# Nanobody substitutions against a Bacillaceae iron-sulfur cluster biosynthesis family protein

The target is an iron-sulfur cluster biosynthesis family protein from Bacillaceae.

Target sequence: MNIYITESAETELLSRRPELTSNLLLIKFDIDGCGCVVSGVSKLIEVKEISEGEELLLCNSKCLKVAVQTQYKWAYDNTIIIEYSTTAKMFQLKSPNEMLNPRMMFVPLV

Starting nanobody, numbered sequentially along the chain: QVQLVESGGGLVQVGGSLRLSCVVSGSISSNSIMGWYRQAPGKRREMVADILSNGQALYAGSVKGRFTISRDNAKKTSYLQMNNVKPEDTGVYYCRLNQSKDYWGQGTQVTVSS

Co-folded model of the target and the binder:
Amino acid sequence: MNIYITESAETELLSRRPELTSNLLLIKFDIDGCGCVVSGVSKLIEVKEISEGEELLLCNSKCLKVAVQTQYKWAYDNTIIIEYSTTAKMFQLKSPNEMLNPRMMFVPLV
Amino acid sequence: QVQLVESGGGLVQVGGSLRLSCVVSGSISSNSIMGWYRQAPGKRREMVADILSNGQALYAGSVKGRFTISRDNAKKTSYLQMNNVKPEDTGVYYCRLNQSKDYWGQGTQVTVSS
Repeated sequence: MNIYITESAETELLSRRPELTSNLLLIKFDIDGCGCVVSGVSKLIEVKEISEGEELLLCNSKCLKVAVQTQYKWAYDNTIIIEYSTTAKMFQLKSPNEMLNPRMMFVPLV
Repeated sequence: QVQLVESGGGLVQVGGSLRLSCVVSGSISSNSIMGWYRQAPGKRREMVADILSNGQALYAGSVKGRFTISRDNAKKTSYLQMNNVKPEDTGVYYCRLNQSKDYWGQGTQVTVSS
């Protein structure tokens, strides 16, 4: 499973948090009351380390490391994309089959 | 300076086909996304299709299976092949390049008539 980070997303993330060269990003899905992954509820969270049940993705960025929750990995295609839309001023999470989150929040560690 | 020029819009009958082209002048980043967005009267601009520099395509659910996006990196051009068009495909189609920021073309009108 791969993650593709666009130039716009990498630039914006490092602009907000230069510490991301040392910390990691976690794509975390919030679960509604049914325990299902719901489109439009994922967040991009800064963490110092990955935990049990989380794994790093193969990433095109030389500067950023990105992890996902292993239990939701099968729900994706082999590739997911993070971009930053300067028009919308929002991070976006996409897959080949759908827009996963058009307004993905970035939550910094501090 | 980065500029985007769309072409290929026009009138098309329901069930018909149309091909849009977008040529980029200026530099394109290796980590860029080219894409097509559309705006119908009274609606917000929405994503139609994106294509990564490695050729991987992404589609809105409403167009999947009917539209095909492609990209020629050497020509700095993206194409949107619209097949089996429907009335709801009517709108202004904008070429997009996302790299350091969003770059947009001026738009080309597509009108689907019954």

All structures and binding effects here are computed estimates that experiments would have to confirm.

## L52Y, S53Y and Q56F

In the binder's CDR2, Leu52 rests against target Tyr4 and Ile81, while Ser53 and Gln56 hydrogen-bond to target Tyr4 and Thr79, respectively. With all three made aromatic, predicted affinity falls far below that of the parent sequence, here the starting design. No reliable binding mode emerges; the rings may crowd the site while displacing polar contacts.

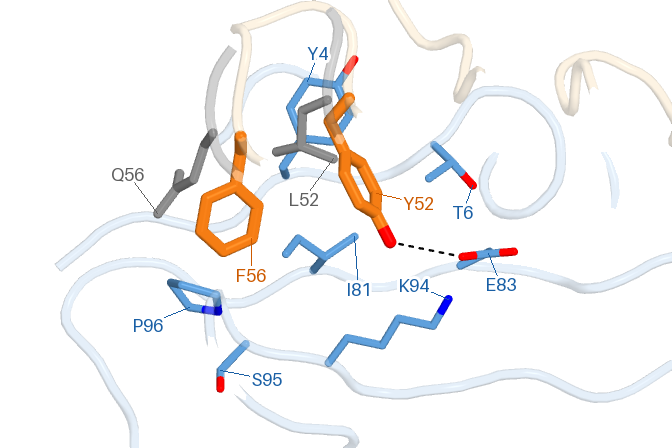
L52Y and Q56F near target Tyr4, Ile81 and Lys94, with old side chains gray, new ones orange and target residues blue. Dashes in these pictures mark polar contacts in a single prediction; the text goes by what most predictions agree on, which may be fewer bonds.

## S32L

Binder Ser32, in CDR1, only grazes target Tyr4. Versus the parent sequence, this candidate is predicted to be a much weaker binder. So slight a contact does not explain the result, though leucine might disturb the loop's shape.

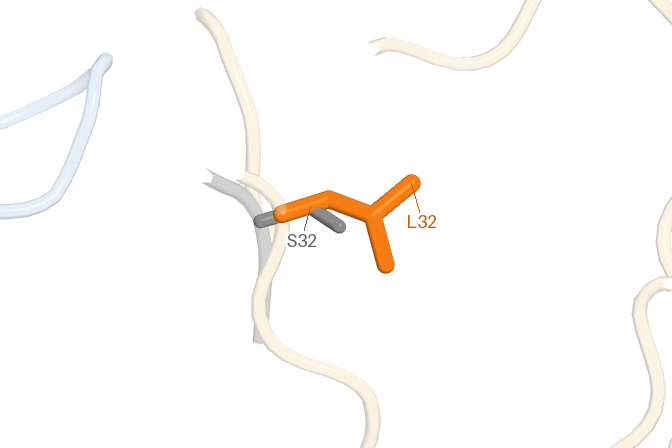
S32L overlaid on the parent pose, with no target residue close enough to draw.

## N31W, L58Y, S100T and D102N

Binder Asn31 lies against target Thr6 and Glu7, and Leu58 against target Ile81 and Lys94 through Pro96. In CDR3, Ser100 makes little contact, whereas Asp102 hydrogen-bonds to target Ser85, Thr86 and Thr87. The candidate comes out as a far weaker predicted hit than the parent sequence. Added bulk or the lost charge could be responsible.

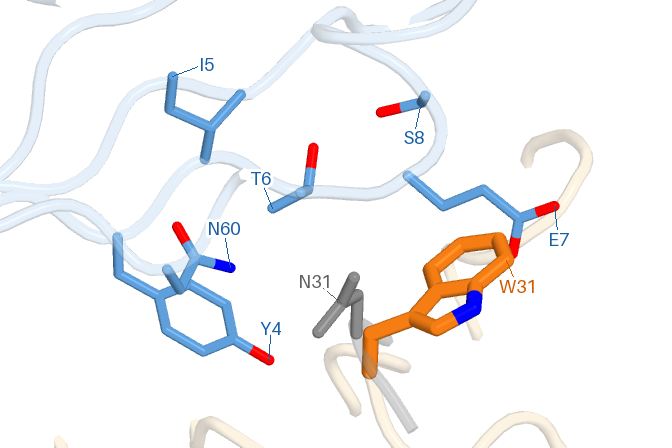
N31W overlaid on the parent pose, near target Thr6, Glu7 and Asn60.

## S100G

Binder Ser100 just brushes target Glu7, Ser8 and Thr86. The computed affinity with glycine trails far behind that of the parent sequence. Lost contacts hardly account for this, but glycine's flexibility may loosen CDR3.

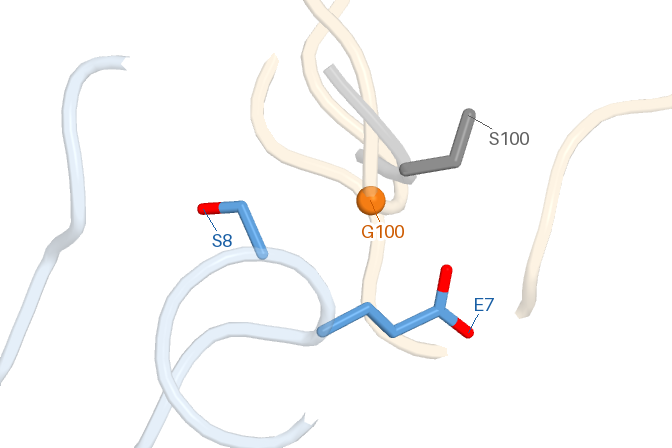
S100G beside target Glu7 and Ser8.

## Y59W

Binder Tyr59, in CDR2, skims the target's Pro96 to Glu98 stretch. With Y59W in place, the target is predicted to be engaged better, and this candidate becomes the parent sequence.

Trp59 forms a main-chain hydrogen bond with target Pro96. Elsewhere, binder Asn98 settles against target Glu83, while binder Leu52 loses target Ile81 and binder Gln56 loses target Thr79. Since the new bond uses backbone atoms, the larger ring probably helps indirectly, by repositioning the chain.

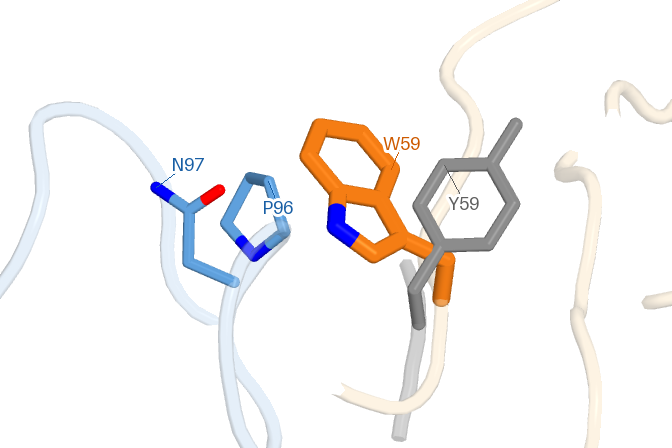
Y59W beside target Pro96 and Asn97.

## L58I, R96W, Q99N and D102T

Binder Leu58 covers target Ile81 and Lys94 through Pro96, and Arg96 makes a salt bridge to target Glu83. Binder Gln99 bonds to target Ser8 through the backbone, and Asp102 holds target Ser85 through Thr87. Modelled binding strength is far lower than for the parent sequence, with no credible pose. Removing both CDR3 charges is a plausible cause, though neither is tested alone.

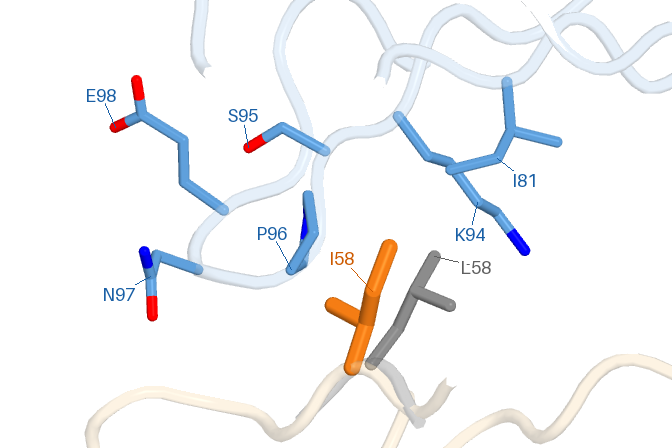
L58I overlaid on the parent pose, near target Ile81, Lys94 and Pro96.

## S29N, L52Y, N54S and A57F

Binder Ser29 hydrogen-bonds to target Glu7, and Leu52 leans on target Tyr4. Binder Asn54 and Ala57 lightly touch target Tyr4 and Pro96, respectively. Predicted affinity drops sharply relative to the parent sequence. This repeats the earlier result with tyrosine at 52, suggesting limited room there, but other substitutions accompany it both times.

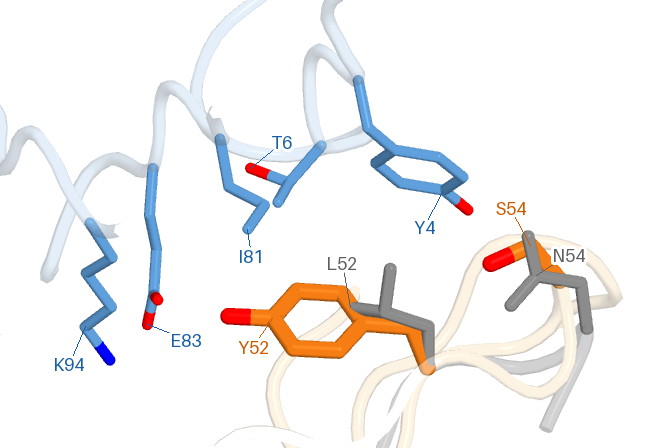
L52Y and N54S near target Tyr4, Thr6 and Ile81.

## N98R

Binder Asn98, in CDR3, hydrogen-bonds to target Ser8 and the Tyr84 backbone, and lies against target Glu83. The arginine candidate is expected to bind much more weakly than the parent sequence. Although it could in principle pair with Glu83, arginine may be too long here, and it adds positive charge near binder Arg96 and target Lys94.

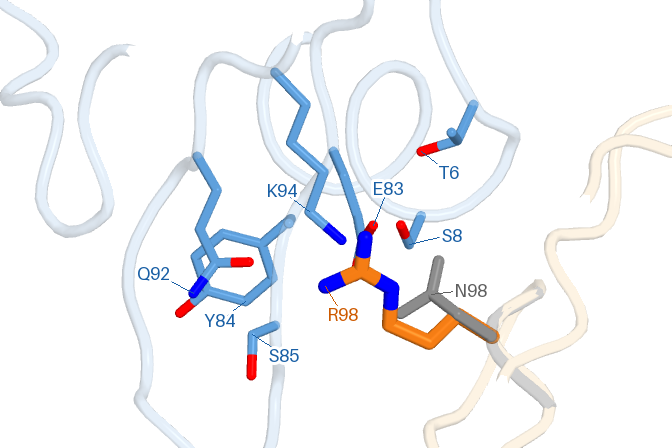
N98R overlaid on the parent pose, near target Ser8, Glu83, Tyr84 and Lys94.

## S29T, L52F and D102E

Binder Ser29 bonds to target Glu7, Leu52 contacts target Tyr4, and Asp102 bonds along target Ser85 through Thr87. The modelled candidate is a far weaker hit than the parent sequence. These substitutions look conservative, yet glutamate's extra carbon could misalign a hydrogen-bond network, and position 52 again receives a ring.

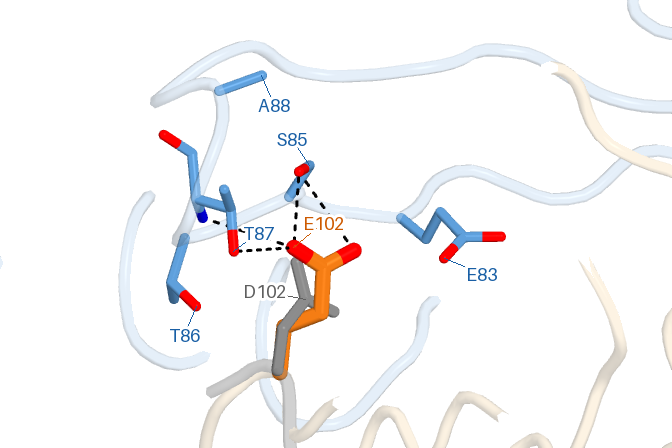
D102E near target Ser85, Thr86 and Thr87.

## N54I, S100R and D102A

Binder Asn54 and Ser100 make only glancing contacts, while Asp102 grips the target's Ser85 to Thr87 segment. Predicted affinity falls well short of the parent sequence's. Alanine cannot make aspartate's side-chain hydrogen bonds, a likely cost, although the other substitutions may contribute.

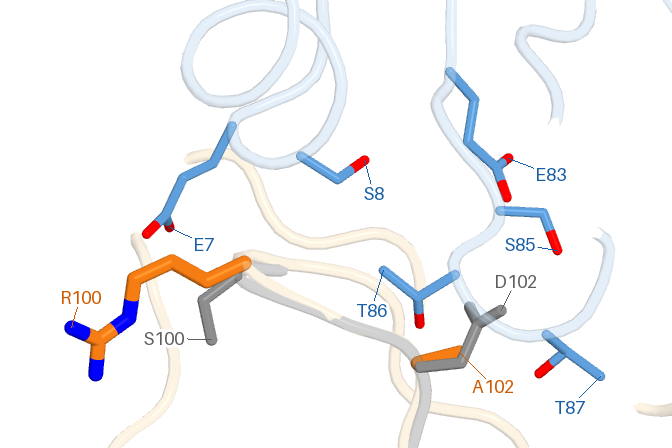
D102A and S100R overlaid on the parent pose, near target Glu7, Ser8 and Ser85 through Thr87.

## N31Q, N98G and Q99N

Binder Asn31 rests on target Glu7, Asn98 contacts target Ser8, Glu83 and Tyr84, and Gln99 shares a backbone bond with target Ser8. Together, these substitutions improve predicted engagement of the target, and the candidate takes over as the parent sequence.

Gln31 packs against target Thr6 and Glu7 and hydrogen-bonds to target Glu10 and the backbones of Ile5 and Glu7. Gly98 makes no lasting contact, and Asn99 keeps the Ser8 bond. Binder Ser32 gains a backbone bond to target Tyr4 and binder Leu52 regains target Ile81, while binder Ile33 loses target Glu83. A better-seated CDR1 may outweigh the losses, but no substitution is isolated.

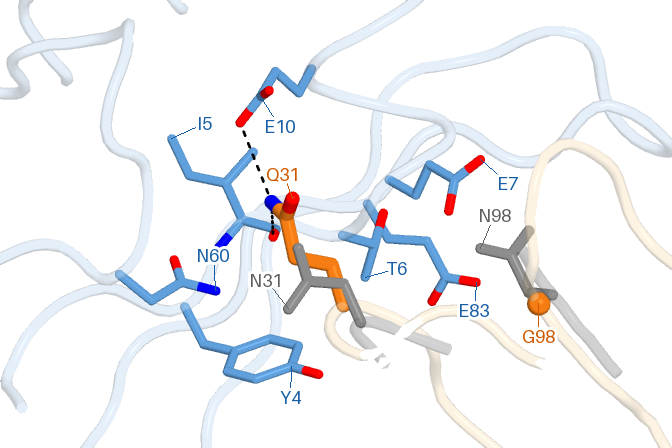
N31Q and N98G near target Ile5, Thr6, Glu7, Glu10 and Glu83.

## Q31D

Binder Gln31 bonds to the target's Ile5 backbone, Glu7 and Glu10. Computed binding strength with aspartate is far lower than for the parent sequence, and no dependable pose remains. The likely reason is that a carboxylate lacks the amide's hydrogen-bond donor and puts negative charge beside two target glutamates.

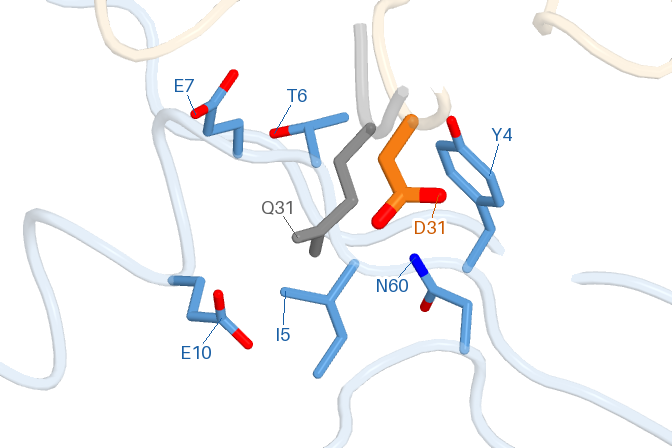
Q31D near target Ile5, Glu7 and Glu10.

## S30R, D50S and R96F

Binder Ser30 grazes target Tyr4. Binder Asp50 pairs with target Lys94 and binder Arg96 with target Glu83, each also lying near a like charge. Predicted affinity decreases steeply relative to the parent sequence. Losing both salt bridges may cost more than relieving the repulsion gains, though S30R could also matter.

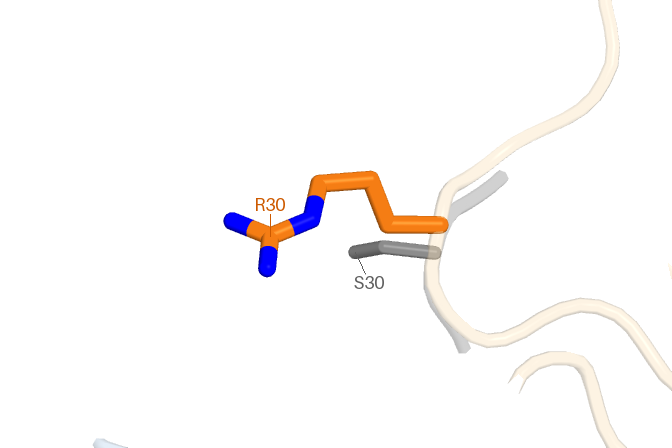
S30R overlaid on the parent pose, with no target residue within drawing range.

## Q31N, I33L, L52T and G98N

Binder Gln31 bonds to target Ile5, Glu7 and Glu10, Ile33 contacts target Thr6, and Leu52 sits against target Tyr4 and Ile81. Binder Gly98 has no persistent partner. This candidate is predicted to be the stronger binder and replaces the parent sequence.

Positions 31 and 98 are back to asparagine. Asn31 keeps the Ile5 and Glu7 bonds but loses Glu10, and Asn98 bonds to target Thr6, Ser8 and the Tyr84 backbone. The smaller Thr52 still reaches Tyr4 and Ile81, while Leu33 touches the target only lightly. The polar contacts at 98 plausibly help, but the credit belongs to the set.

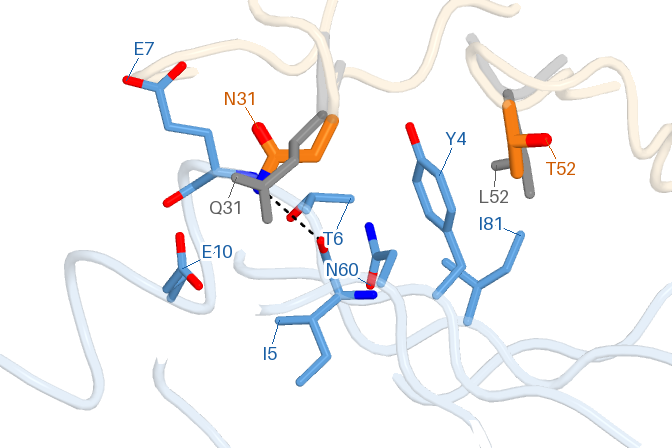
Q31N and L52T near target Tyr4, Ile5, Glu7 and Ile81.

## S32T, L33R, N54P and D102R

Binder Ser32 has a backbone bond to target Tyr4, Leu33 and Asn54 make faint contacts, and Asp102 holds target Ser85 through Thr87. The candidate is a much weaker predicted hit than the parent sequence. Arginine at 102 would replace a compact hydrogen-bond acceptor with a long donor, and proline may distort CDR2.

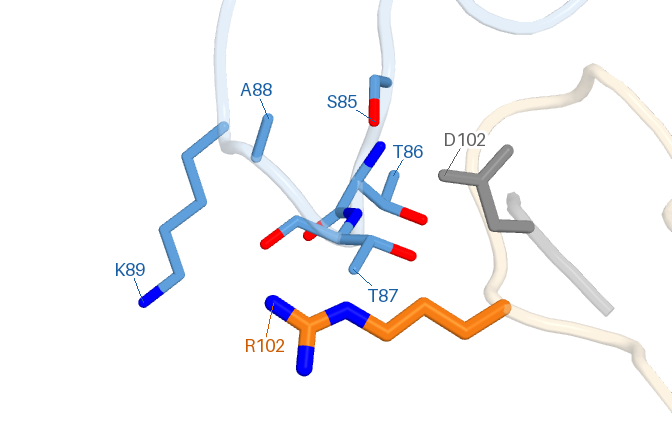
D102R overlaid on the parent pose, near target Ser85 through Lys89.

## R96L, N99G and D102E

Binder Arg96 pairs with target Glu83, Asn99 has a backbone bond to target Ser8, and Asp102 bonds to target Ser85 through Thr87. Computed affinity lags far behind that of the parent sequence. Leucine cannot form the salt bridge, glycine may loosen the loop and glutamate may overreach, but these effects cannot be separated.

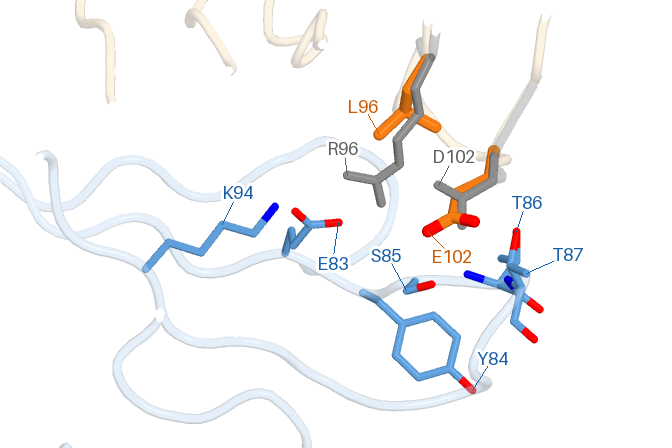
D102E and R96L overlaid on the parent pose, near target Glu83, Ser85, Thr87 and Lys94.

## The resulting design and what this target favors

The best design overall comes from the Q31N, I33L, L52T and G98N candidate: QVQLVESGGGLVQVGGSLRLSCVVSGSISSNSLMGWYRQAPGKRREMVADITSNGQALWAGSVKGRFTISRDNAKKTSYLQMNNVKPEDTGVYYCRLNNSKDYWGQGTQVTVSS

It differs from the start by I33L, L52T, Y59W and Q99N. Its predicted binding is far better than the start's, with moderate confidence in the modelled interface.

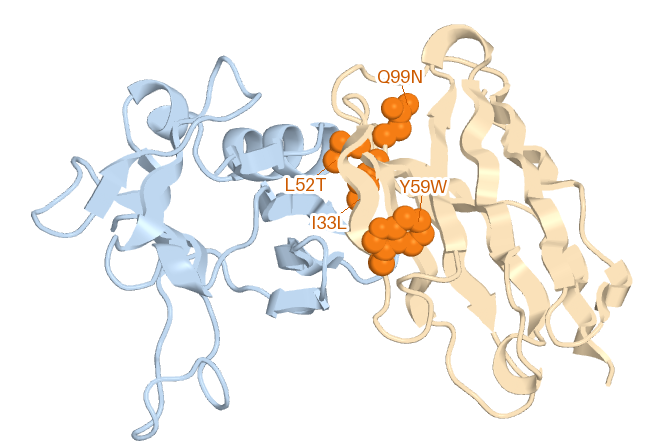
The final complex, with the target pale blue, the binder pale orange and side chains that differ from the start as orange spheres.

The predictions favor a largely polar, closely fitted interface. In CDR1, they favor a neutral amide at 31, asparagine or glutamine, facing target Ile5 through Glu7. In CDR2, they favor a nonaromatic residue at 52 against target Tyr4 and Ile81, leucine at 58 and tryptophan at 59 beside target Pro96. Y59W is the only gain shown by a substitution on its own.

Every improved design keeps binder Asp50 and Arg96 opposite target Lys94 and Glu83, and binder Asp102 on the target's Ser85 to Thr87 segment, although these three are only ever changed in combinations. Binder position 98 appears to suit asparagine and tolerate glycine.

The clearest substitutions to avoid, each predicted to be very costly alone, are aspartate at 31, leucine at 32, arginine at 98 and glycine at 100. The results at the binder's two serines, 32 and 100, suggest that a residue with little target contact is not necessarily free to change.